User: The target is a TIGR00153 family protein from Enterococcaceae.

Target sequence: MARKKGFDYFAAMEQLATNGHLAAKRFSLLINDYSERALTEAAAEIHALEKEGDKVIAELTNELYDSFITPIDREDILVISERLDDILDGIMGLTYLFENLVITKIRPETNLFAGMIVQATQNVETALKEFPKFKNSKTLRQMINDVNTIESEADRLYSKMKKALFTDETDVLEIIKWKDVYDRFESIINDTESAVDIIDGMVIKNT

Starting nanobody sequence: QVQLQESGGGLVQAGGSLRLSCAASGNTYSIKTMGWYRQAPGKEREFVAAIRKGGNTIYADSVKGRFTISRDNAKNTVYLQMNSLKPEDTAVYYCASNYRRYWGQGTQVTVSS

Predicted complex (target, then binder):
């Protein structure tokens, strides 16, 4: 993140979004070819992305401590960065959840939800790439709306999958495990919506 | 869910000091950042200070050098030491976790001239 004249806060926020999207893609690959070994490998890769994100946030926070000039309010930079990190942390948390719950088989349609997380994080990344141009952008609001559309679709799938779980599954331990997993999927999608809602608020505030 | 409870507000003379506390309860393992916002009558709520779990701090320019934020992770509690208080510091002070995600009820701070 070293720059010759000043810290690039937009690039830092974009990097956080990119790491979230990369983590989502790696998790989706895991879901589509699941095994204990694949889980261990995916968890290590996603953990590395999270560590990279922590470093970016630490550097960004240190730069803001003494900064007199920032492109947008310092607090808004911190809020967006934390919301972007929440997405990445959530995906990392899924790998820990799978390990701790000893998930051995993937329930039907889990890959569809993982795909929605990939698409939502891709749209967040796209919005963050456009964000430096927010004063003149004609496409940023549509990018934000695209994330919100995915959230609506994911809410419907979440409701369907939970109903199927409580209808079709008779093993209480499996119900407990997969309720936690589904709730975590929904939480990650909600975090993508939260991130773009903060961006939308920043655009309104600064135009 | 996270619950936040502020304490330590009150009336103080200009130039005086006050210490605010905020205890978090509930789902506290999800807390990354704790901090303070304030809202003066007729004004928008504004950021005051925040502290990350790792100890990094950030302050609004208007309070830098006068206010000190600290946290006790074992107690899930954040503190705001407010020194050299001015009448313009008069506001309702809100504890917040993860910036604008969870809020306390607020505590009144009044600084008389």
């Amino acid at each position: 993140m070293a720059r010759k004249k000043g810290f690039d806060y937009f690039a830092a926020m974009e990097q956080l979004a990119t790491n979230g999207h990369l983590a989502a893609k790696r998790f989706s690959l895991l879901i589509n070819d699941y095994s204990e070994r694949a889980l261990t490998e995916a968890a290590a890769e996603i953990h590395a992305l999270e560590k990279e994100g922590d470093k970016v946030i630490a550097e960004l926070t240190n730069e803001l401590y003494d900064s007199f000039i920032t492109p947008i309010d310092r607090e808004d930079i911190l809020v967006i960065s934390e919301r972007l990190d929440d997405i990445l942390d959530g995906i990392m948390g899924l790998t820990y959840l799978f390990e701790n719950l000893v998930i051995t088989k993937i329930r039907p349609e889990t890959n569809l939800f993982a795909g929605m997380i990939v698409q939502a994080t891709q749209n967040v990344e796209t919005a963050l790439k456009e964000f430096p141009k927010f004063k003149n952008s004609k496409t940023l609001r549509q990018m934000i709306n695209d994330v919100n559309t995915i959230e609506s679709e994911a809410d419907r799938l979440y409701s369907k999958m939970k109903k199927a779980l409580f209808t079709d599954e008779t093993d209480v331990l499996e119900i407990i495990k997969w309720k936690d997993v589904y709730d975590r999927f929904e939480s990650i999608i909600n975090d993508t919506e939260s991130a773009v809602d903060i961006i939308d608020g920043m655009v309104i505030k600064n135009t | 869910q996270v619950q936040l409870q502020e304490s330590g507000g009150g009336l103080v003379q200009a130039g005086g000091s006050l210490r605010l506390s905020c205890a978090a309860s509930g789902n506290t393992y999800s807390i990354k950042t704790m901090g303070w916002y304030r809202q003066a009558p007729g004004k928008e709520r504004e950021f005051v200070a925040a502290i990350r779990k790792g100890g990094n701090t950030i302050y609004a320019d208007s309070v830098k050098g006068r206010f000190t934020i600290s946290r006790d992770n074992a107690k899930n509690t954040v503190y705001l030491q407010m020194n050299s208080l001015k009448p313009e510091d008069t506001a309702v002070y809100y504890c917040a976790s993860n910036y604008r995600r969870y809020w306390g009820q607020g505590t009144q701070v009044t600084v008389s001239s």

Reply: Every structure and binding outcome here is a prediction from computed models of the complex, not a measurement.

User: Numbering each chain sequentially, what does N56I+R101E do to the nanobody?

Reply: It scores far below the starting design. Originally, N56 in the binder's CDR2 loop rests against target T61 and hydrogen-bonds to N62, while R101 in CDR3 lies against target R83 and forms salt bridges with D86 and D191. The variant has no reliable modelled placement. Glutamate may be repelled by those aspartates, and isoleucine's side chain cannot hydrogen-bond, so either mutation could contribute.

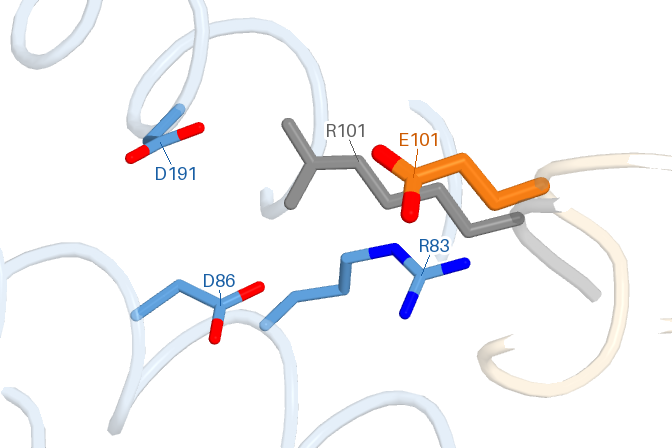
Binder R101E, with the old side chain in gray, the new one in orange, and target R83, D86 and D191 in blue. In every panel, a dashed line is a polar contact in that particular model; the text goes by what most predictions agree on, which may be fewer bonds.

User: What about N56L+N98R?

Reply: This variant heavily underperforms the start in silico, and its position on the target is uncertain. Leucine removes the amide that bonds to target N62. Binder N98 hydrogen-bonds to target R83 through its backbone, so an arginine there might bring unwelcome bulk and like charge, though its effect is not isolated.

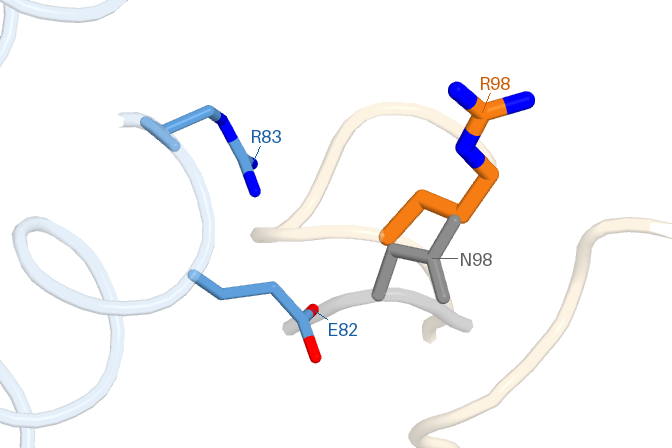
Binder N98R near target E82 and R83, with the variant overlaid on the earlier design's pose.

User: How does I58V+R100L fare?

Reply: It falls far below the start. In that design, binder I58 in CDR2 nestles against target L64 and L78, while binder R100 pairs with target E75 and D76 and touches V79. No dependable complex emerges for the variant, but shortening a hydrophobic contact and removing a complementary charge could both be costly.

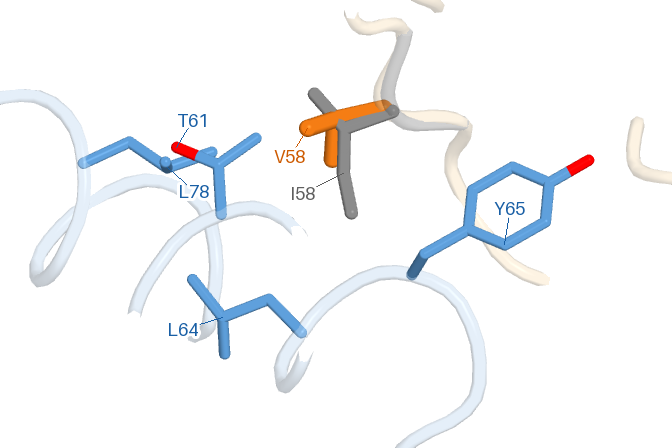
Binder I58V superimposed on the earlier pose, beside target T61, L64, Y65 and L78.

User: And I58W on its own?

Reply: It underperforms the start by a wide margin. The tryptophan keeps target L78 but trades L64 for T61. Binder K64 also loses its hydrogen bond to the backbone of target Y65, although binder R52 gains a salt bridge to target E82. The large ring probably fits this patch less well than isoleucine and shifts its neighbours.

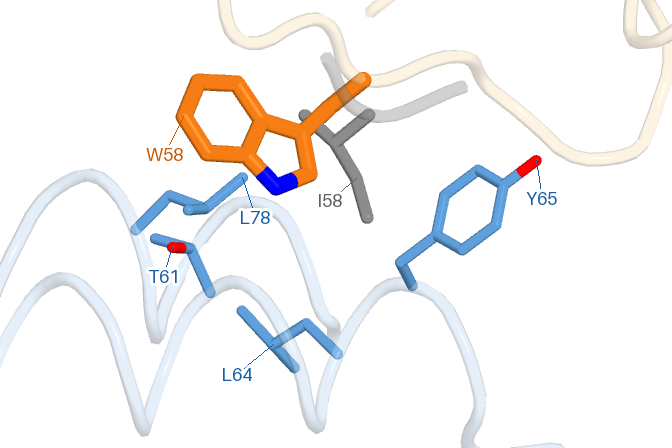
Binder I58W among target T61, L64, Y65 and L78.

User: What happens with N56Y?

Reply: The variant scores well below the start. Tyrosine touches target T61 and Y65 but gives up the hydrogen bond to N62. Binder I58 exchanges target L64 for R74, and the framework loses the salt bridge from binder D61 to target R74 and the bond from binder K64 to target Y65. Accommodating the ring appears to disturb the wider interface.

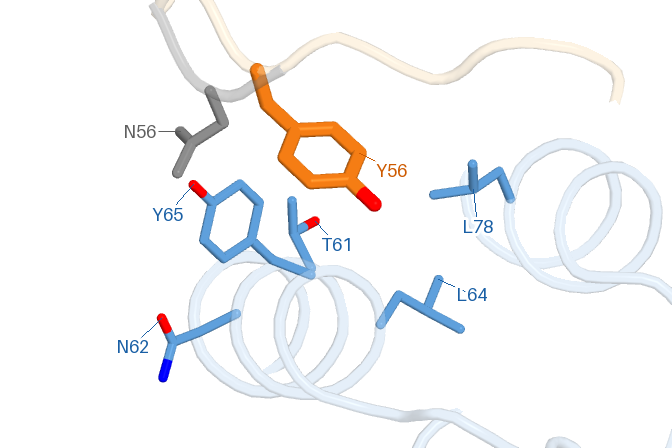
Binder N56Y with target T61, N62, L64, Y65 and L78.

User: How does R101L compare?

Reply: It underperforms the start in silico, though less severely than the preceding variants. Leucine only grazes target R83, and the salt bridges to D86 and D191 disappear. This suggests that arginine's reach and positive charge are useful here.

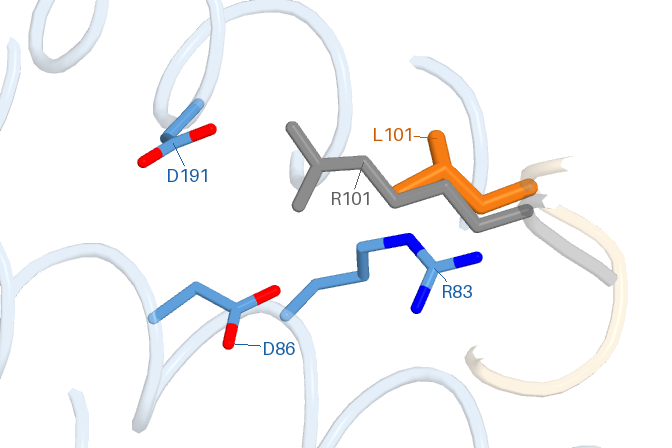
Binder R101L beside target R83, D86 and D191.

User: What does R52K+I58K do?

Reply: It scores far below the start, with no trustworthy binding arrangement. Binder R52 originally leans on target T61, and lysine keeps its charge while changing its shape. At binder position 58, lysine would put a charge against target L64 and L78. That looks unfavourable, but the mutations cannot be judged separately.

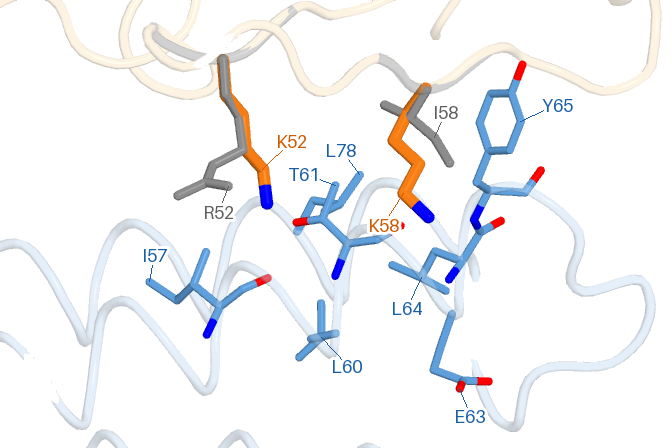
Binder R52K and I58K overlaid on the earlier pose, near target residues including I57, T61, L64 and L78.

User: And Y99V+R100V?

Reply: This pair greatly underperforms the start. Binder V99 retains tyrosine's contacts with target L78, V79 and E82 and adds a backbone hydrogen bond to R83. Binder V100 merely brushes target E75 and R83, losing the salt bridges to E75 and D76. New contacts from binder F47, R52 and I58 do not compensate. The missing charge may matter, as may the smaller surface at position 99.

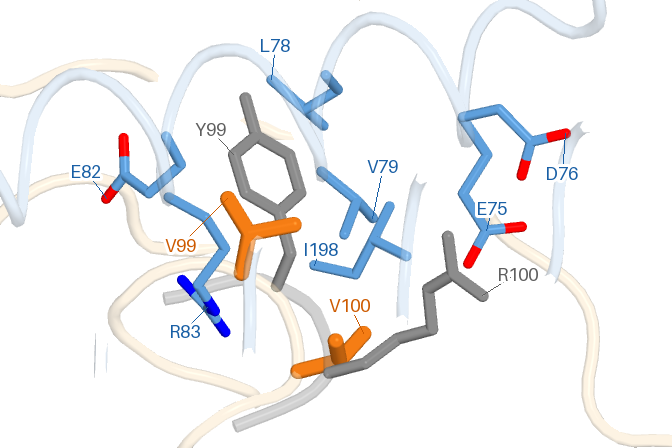
Binder Y99V and R100V facing target residues including E75, D76, L78, V79 and E82.

User: What is predicted for K32R+Y59S?

Reply: It lands far below the start. K32 in the binder's CDR1 forms salt bridges with target D85, D86 and D89, whereas arginine misses D86. Binder Y59 lies against target Y65, whereas serine makes no lasting contact. Either loss could explain the drop.

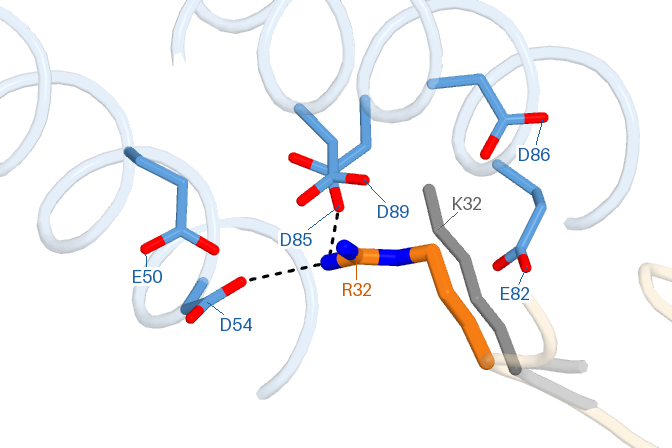
Binder K32R near target residues including E82, D85, D86 and D89.

User: What about R52A alone?

Reply: It sharply underperforms the start in silico, and the nanobody can no longer be placed with confidence. Alanine removes most of the side chain that meets target T61. That modest contact does not readily explain so large an effect, but the single mutation indicates that binder R52 matters.

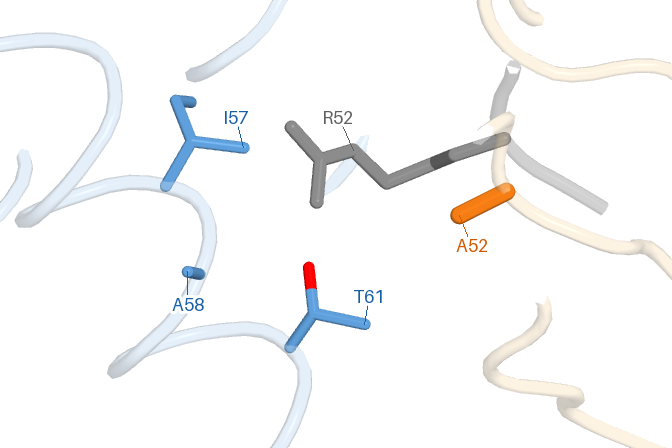
Binder R52A opposite target I57, A58 and T61.

User: How does R52E+R101Y turn out?

Reply: It scores far below the start. Binder E52 touches and hydrogen-bonds to target Y65 instead of resting on T61. Binder Y101 stays against target R83 and hydrogen-bonds to D191, but cannot form arginine's salt bridges. Elsewhere, binder N56 loses target T61 and N62, binder I58 loses target L64, and binder R100 approaches the like charge of target K205. The new bonds seem a poor exchange.

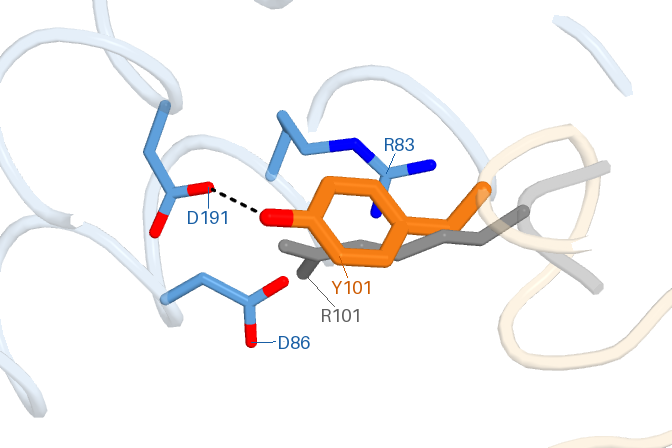
Binder R101Y with target R83, D86 and D191.

User: And Y59H+R100D?

Reply: It underperforms the start by a large margin and yields no credible docked arrangement. Histidine changes the ring that meets target Y65, while aspartate would face target E75 and D76. Charge repulsion is a plausible cause, although this pair does not isolate it.

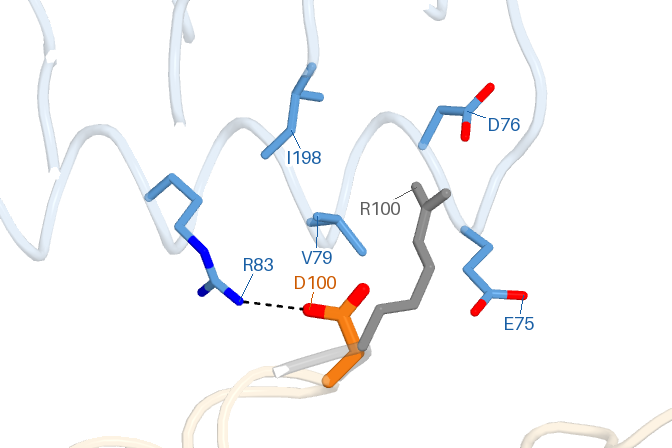
Binder R100D near target E75, D76, V79, R83 and I198.

User: What does N56Q do?

Reply: It outperforms the start in silico and is carried forward as the best design so far. Glutamine preserves the contact with target T61 and the hydrogen bond to N62, and also touches target A58 and bonds to its backbone. Binder I58 gains a contact with target Y65. The extra methylene apparently extends the amide's reach without the disruption seen with tyrosine.

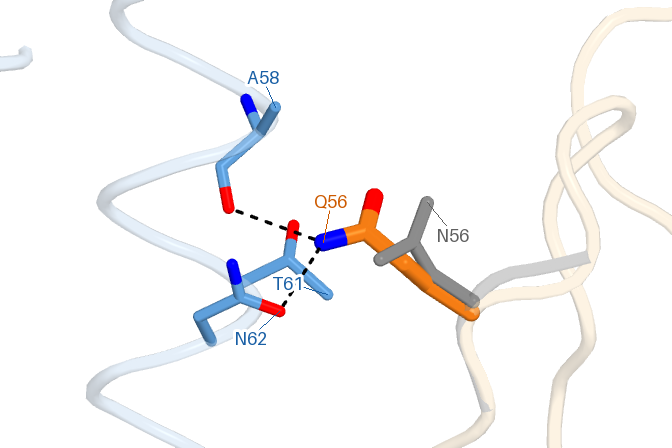
Binder N56Q alongside target A58, T61 and N62.

User: From that design, what about Q56N+N98F?

Reply: It scores far below the best design so far and has no reliable placement. Q56N undoes the mutation that reaches target A58, leaving the starting sequence plus N98F. Since the start does have a defined interface, phenylalanine is implicated, perhaps because its bulk disturbs the loop's backbone bond to target R83.

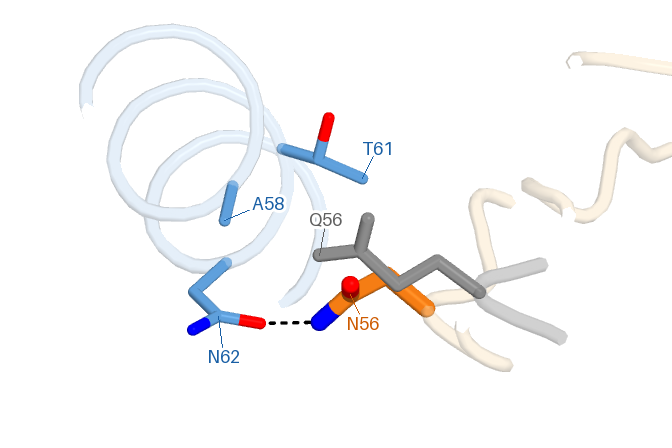
Binder Q56N alongside target A58, T61 and N62.

User: How does T33I+R52Q fare?

Reply: It heavily underperforms the best design so far. In that design, binder T33 hydrogen-bonds to target E82, and binder R52 lies across target I57 and T61. Isoleucine lacks threonine's hydroxyl, and glutamine is shorter than arginine and neutral. Both could hurt, but the variant's complex is too uncertain to show new contacts.

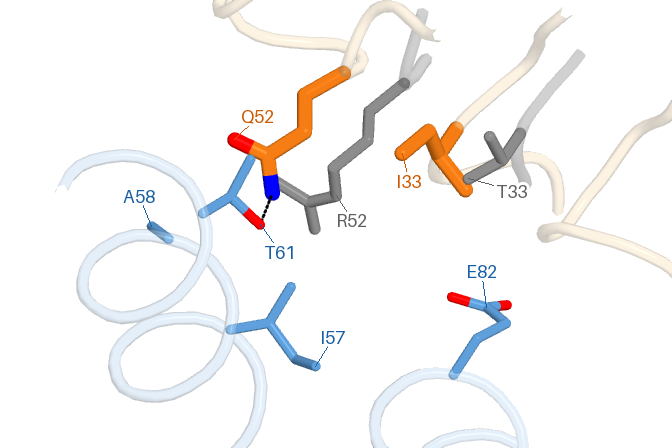
Binder T33I and R52Q with target I57, A58, T61 and E82.

User: And T33K+R52V?

Reply: This variant also scores far below the best design so far, without a convincing position on the target. Lysine could in principle pair with target E82, but may be too long, while valine may fall short of target I57 and T61. Given the R52A result, losing arginine might suffice, so the effect of T33K remains unclear.

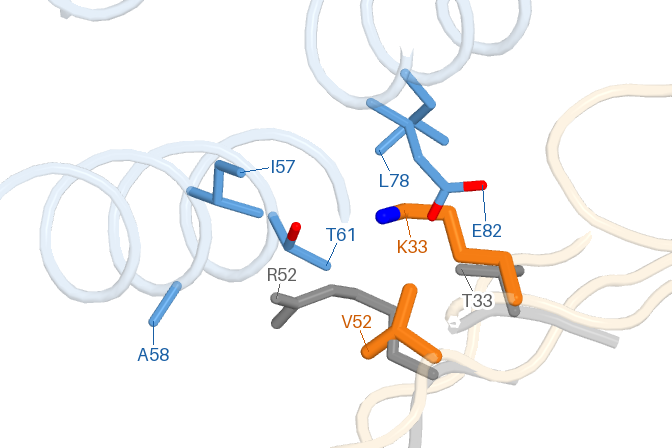
Binder T33K and R52V superimposed on the earlier pose, near target I57, A58, T61, L78 and E82.

User: What happens with G54A+T57Y?

Reply: It scores above the best design so far, so both mutations are kept. Binder T57 only skims target Y65, whereas Y57 settles against it. Binder position 54 makes no persistent target contact before or after, and binder Q56 loses its hydrogen bonds to target A58 and N62. Added aromatic packing may outweigh that loss, though alanine could also help by restricting the loop's flexibility. Neither mutation is tested alone.

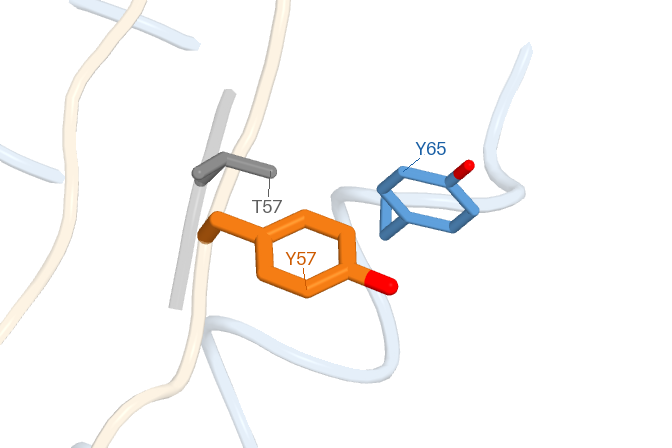
Binder T57Y beside target Y65.

User: Which design is best overall?

Reply: The nanobody carrying G54A+N56Q+T57Y, all in CDR2, far outperforms the start in silico and has a confidently predicted interface.

Its sequence: QVQLQESGGGLVQAGGSLRLSCAASGNTYSIKTMGWYRQAPGKEREFVAAIRKAGQYIYADSVKGRFTISRDNAKNTVYLQMNSLKPEDTAVYYCASNYRRYWGQGTQVTVSS

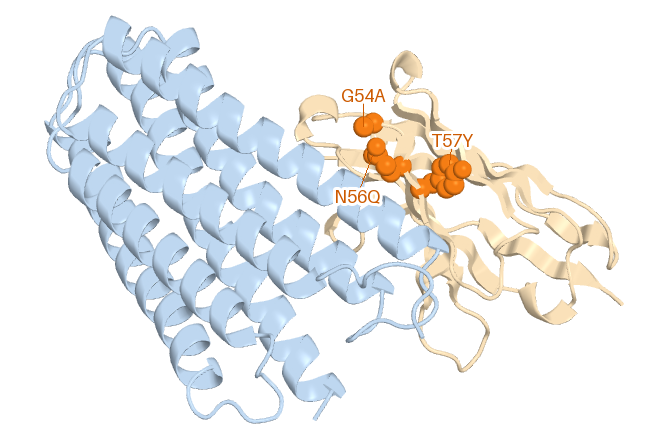
The final complex, with the target in pale blue, the binder in pale orange, and side chains that differ from the start as orange spheres.

User: What does this target want from a binder?

Reply: The predictions favor positive side chains facing the acidic patches on its helices. Binder K32 meets target D85, D86 and D89, binder R100 meets target E75 and D76, and binder R101 meets target D86 and D191. Supporting polar links join binder T33 to target E82, binder Y37 to target E75, and binder D61 to target R74.

They also favor closely fitted packing. Binder I58 supplies a branched hydrophobic side chain for target L64, Y65 and L78, binder Y99 covers target L78, V79 and E82, and binder Y57 and Y59 set aromatic rings against target Y65. Nearby, the long binder R52 spans target I57 and T61, and glutamine is the best residue tried at binder position 56.

Single mutations argue against large rings at binder positions 56, 58 and 98, truncating R52, and replacing R101 with leucine. Paired mutations caution, less directly, against removing or reversing the charge of R100, putting a charge at position 58, or altering K32, T33, Y59 and Y99. Overall, the predictions favor preserving the charged contacts of CDR1 and CDR3 while extending CDR2's packing toward target A58 and Y65.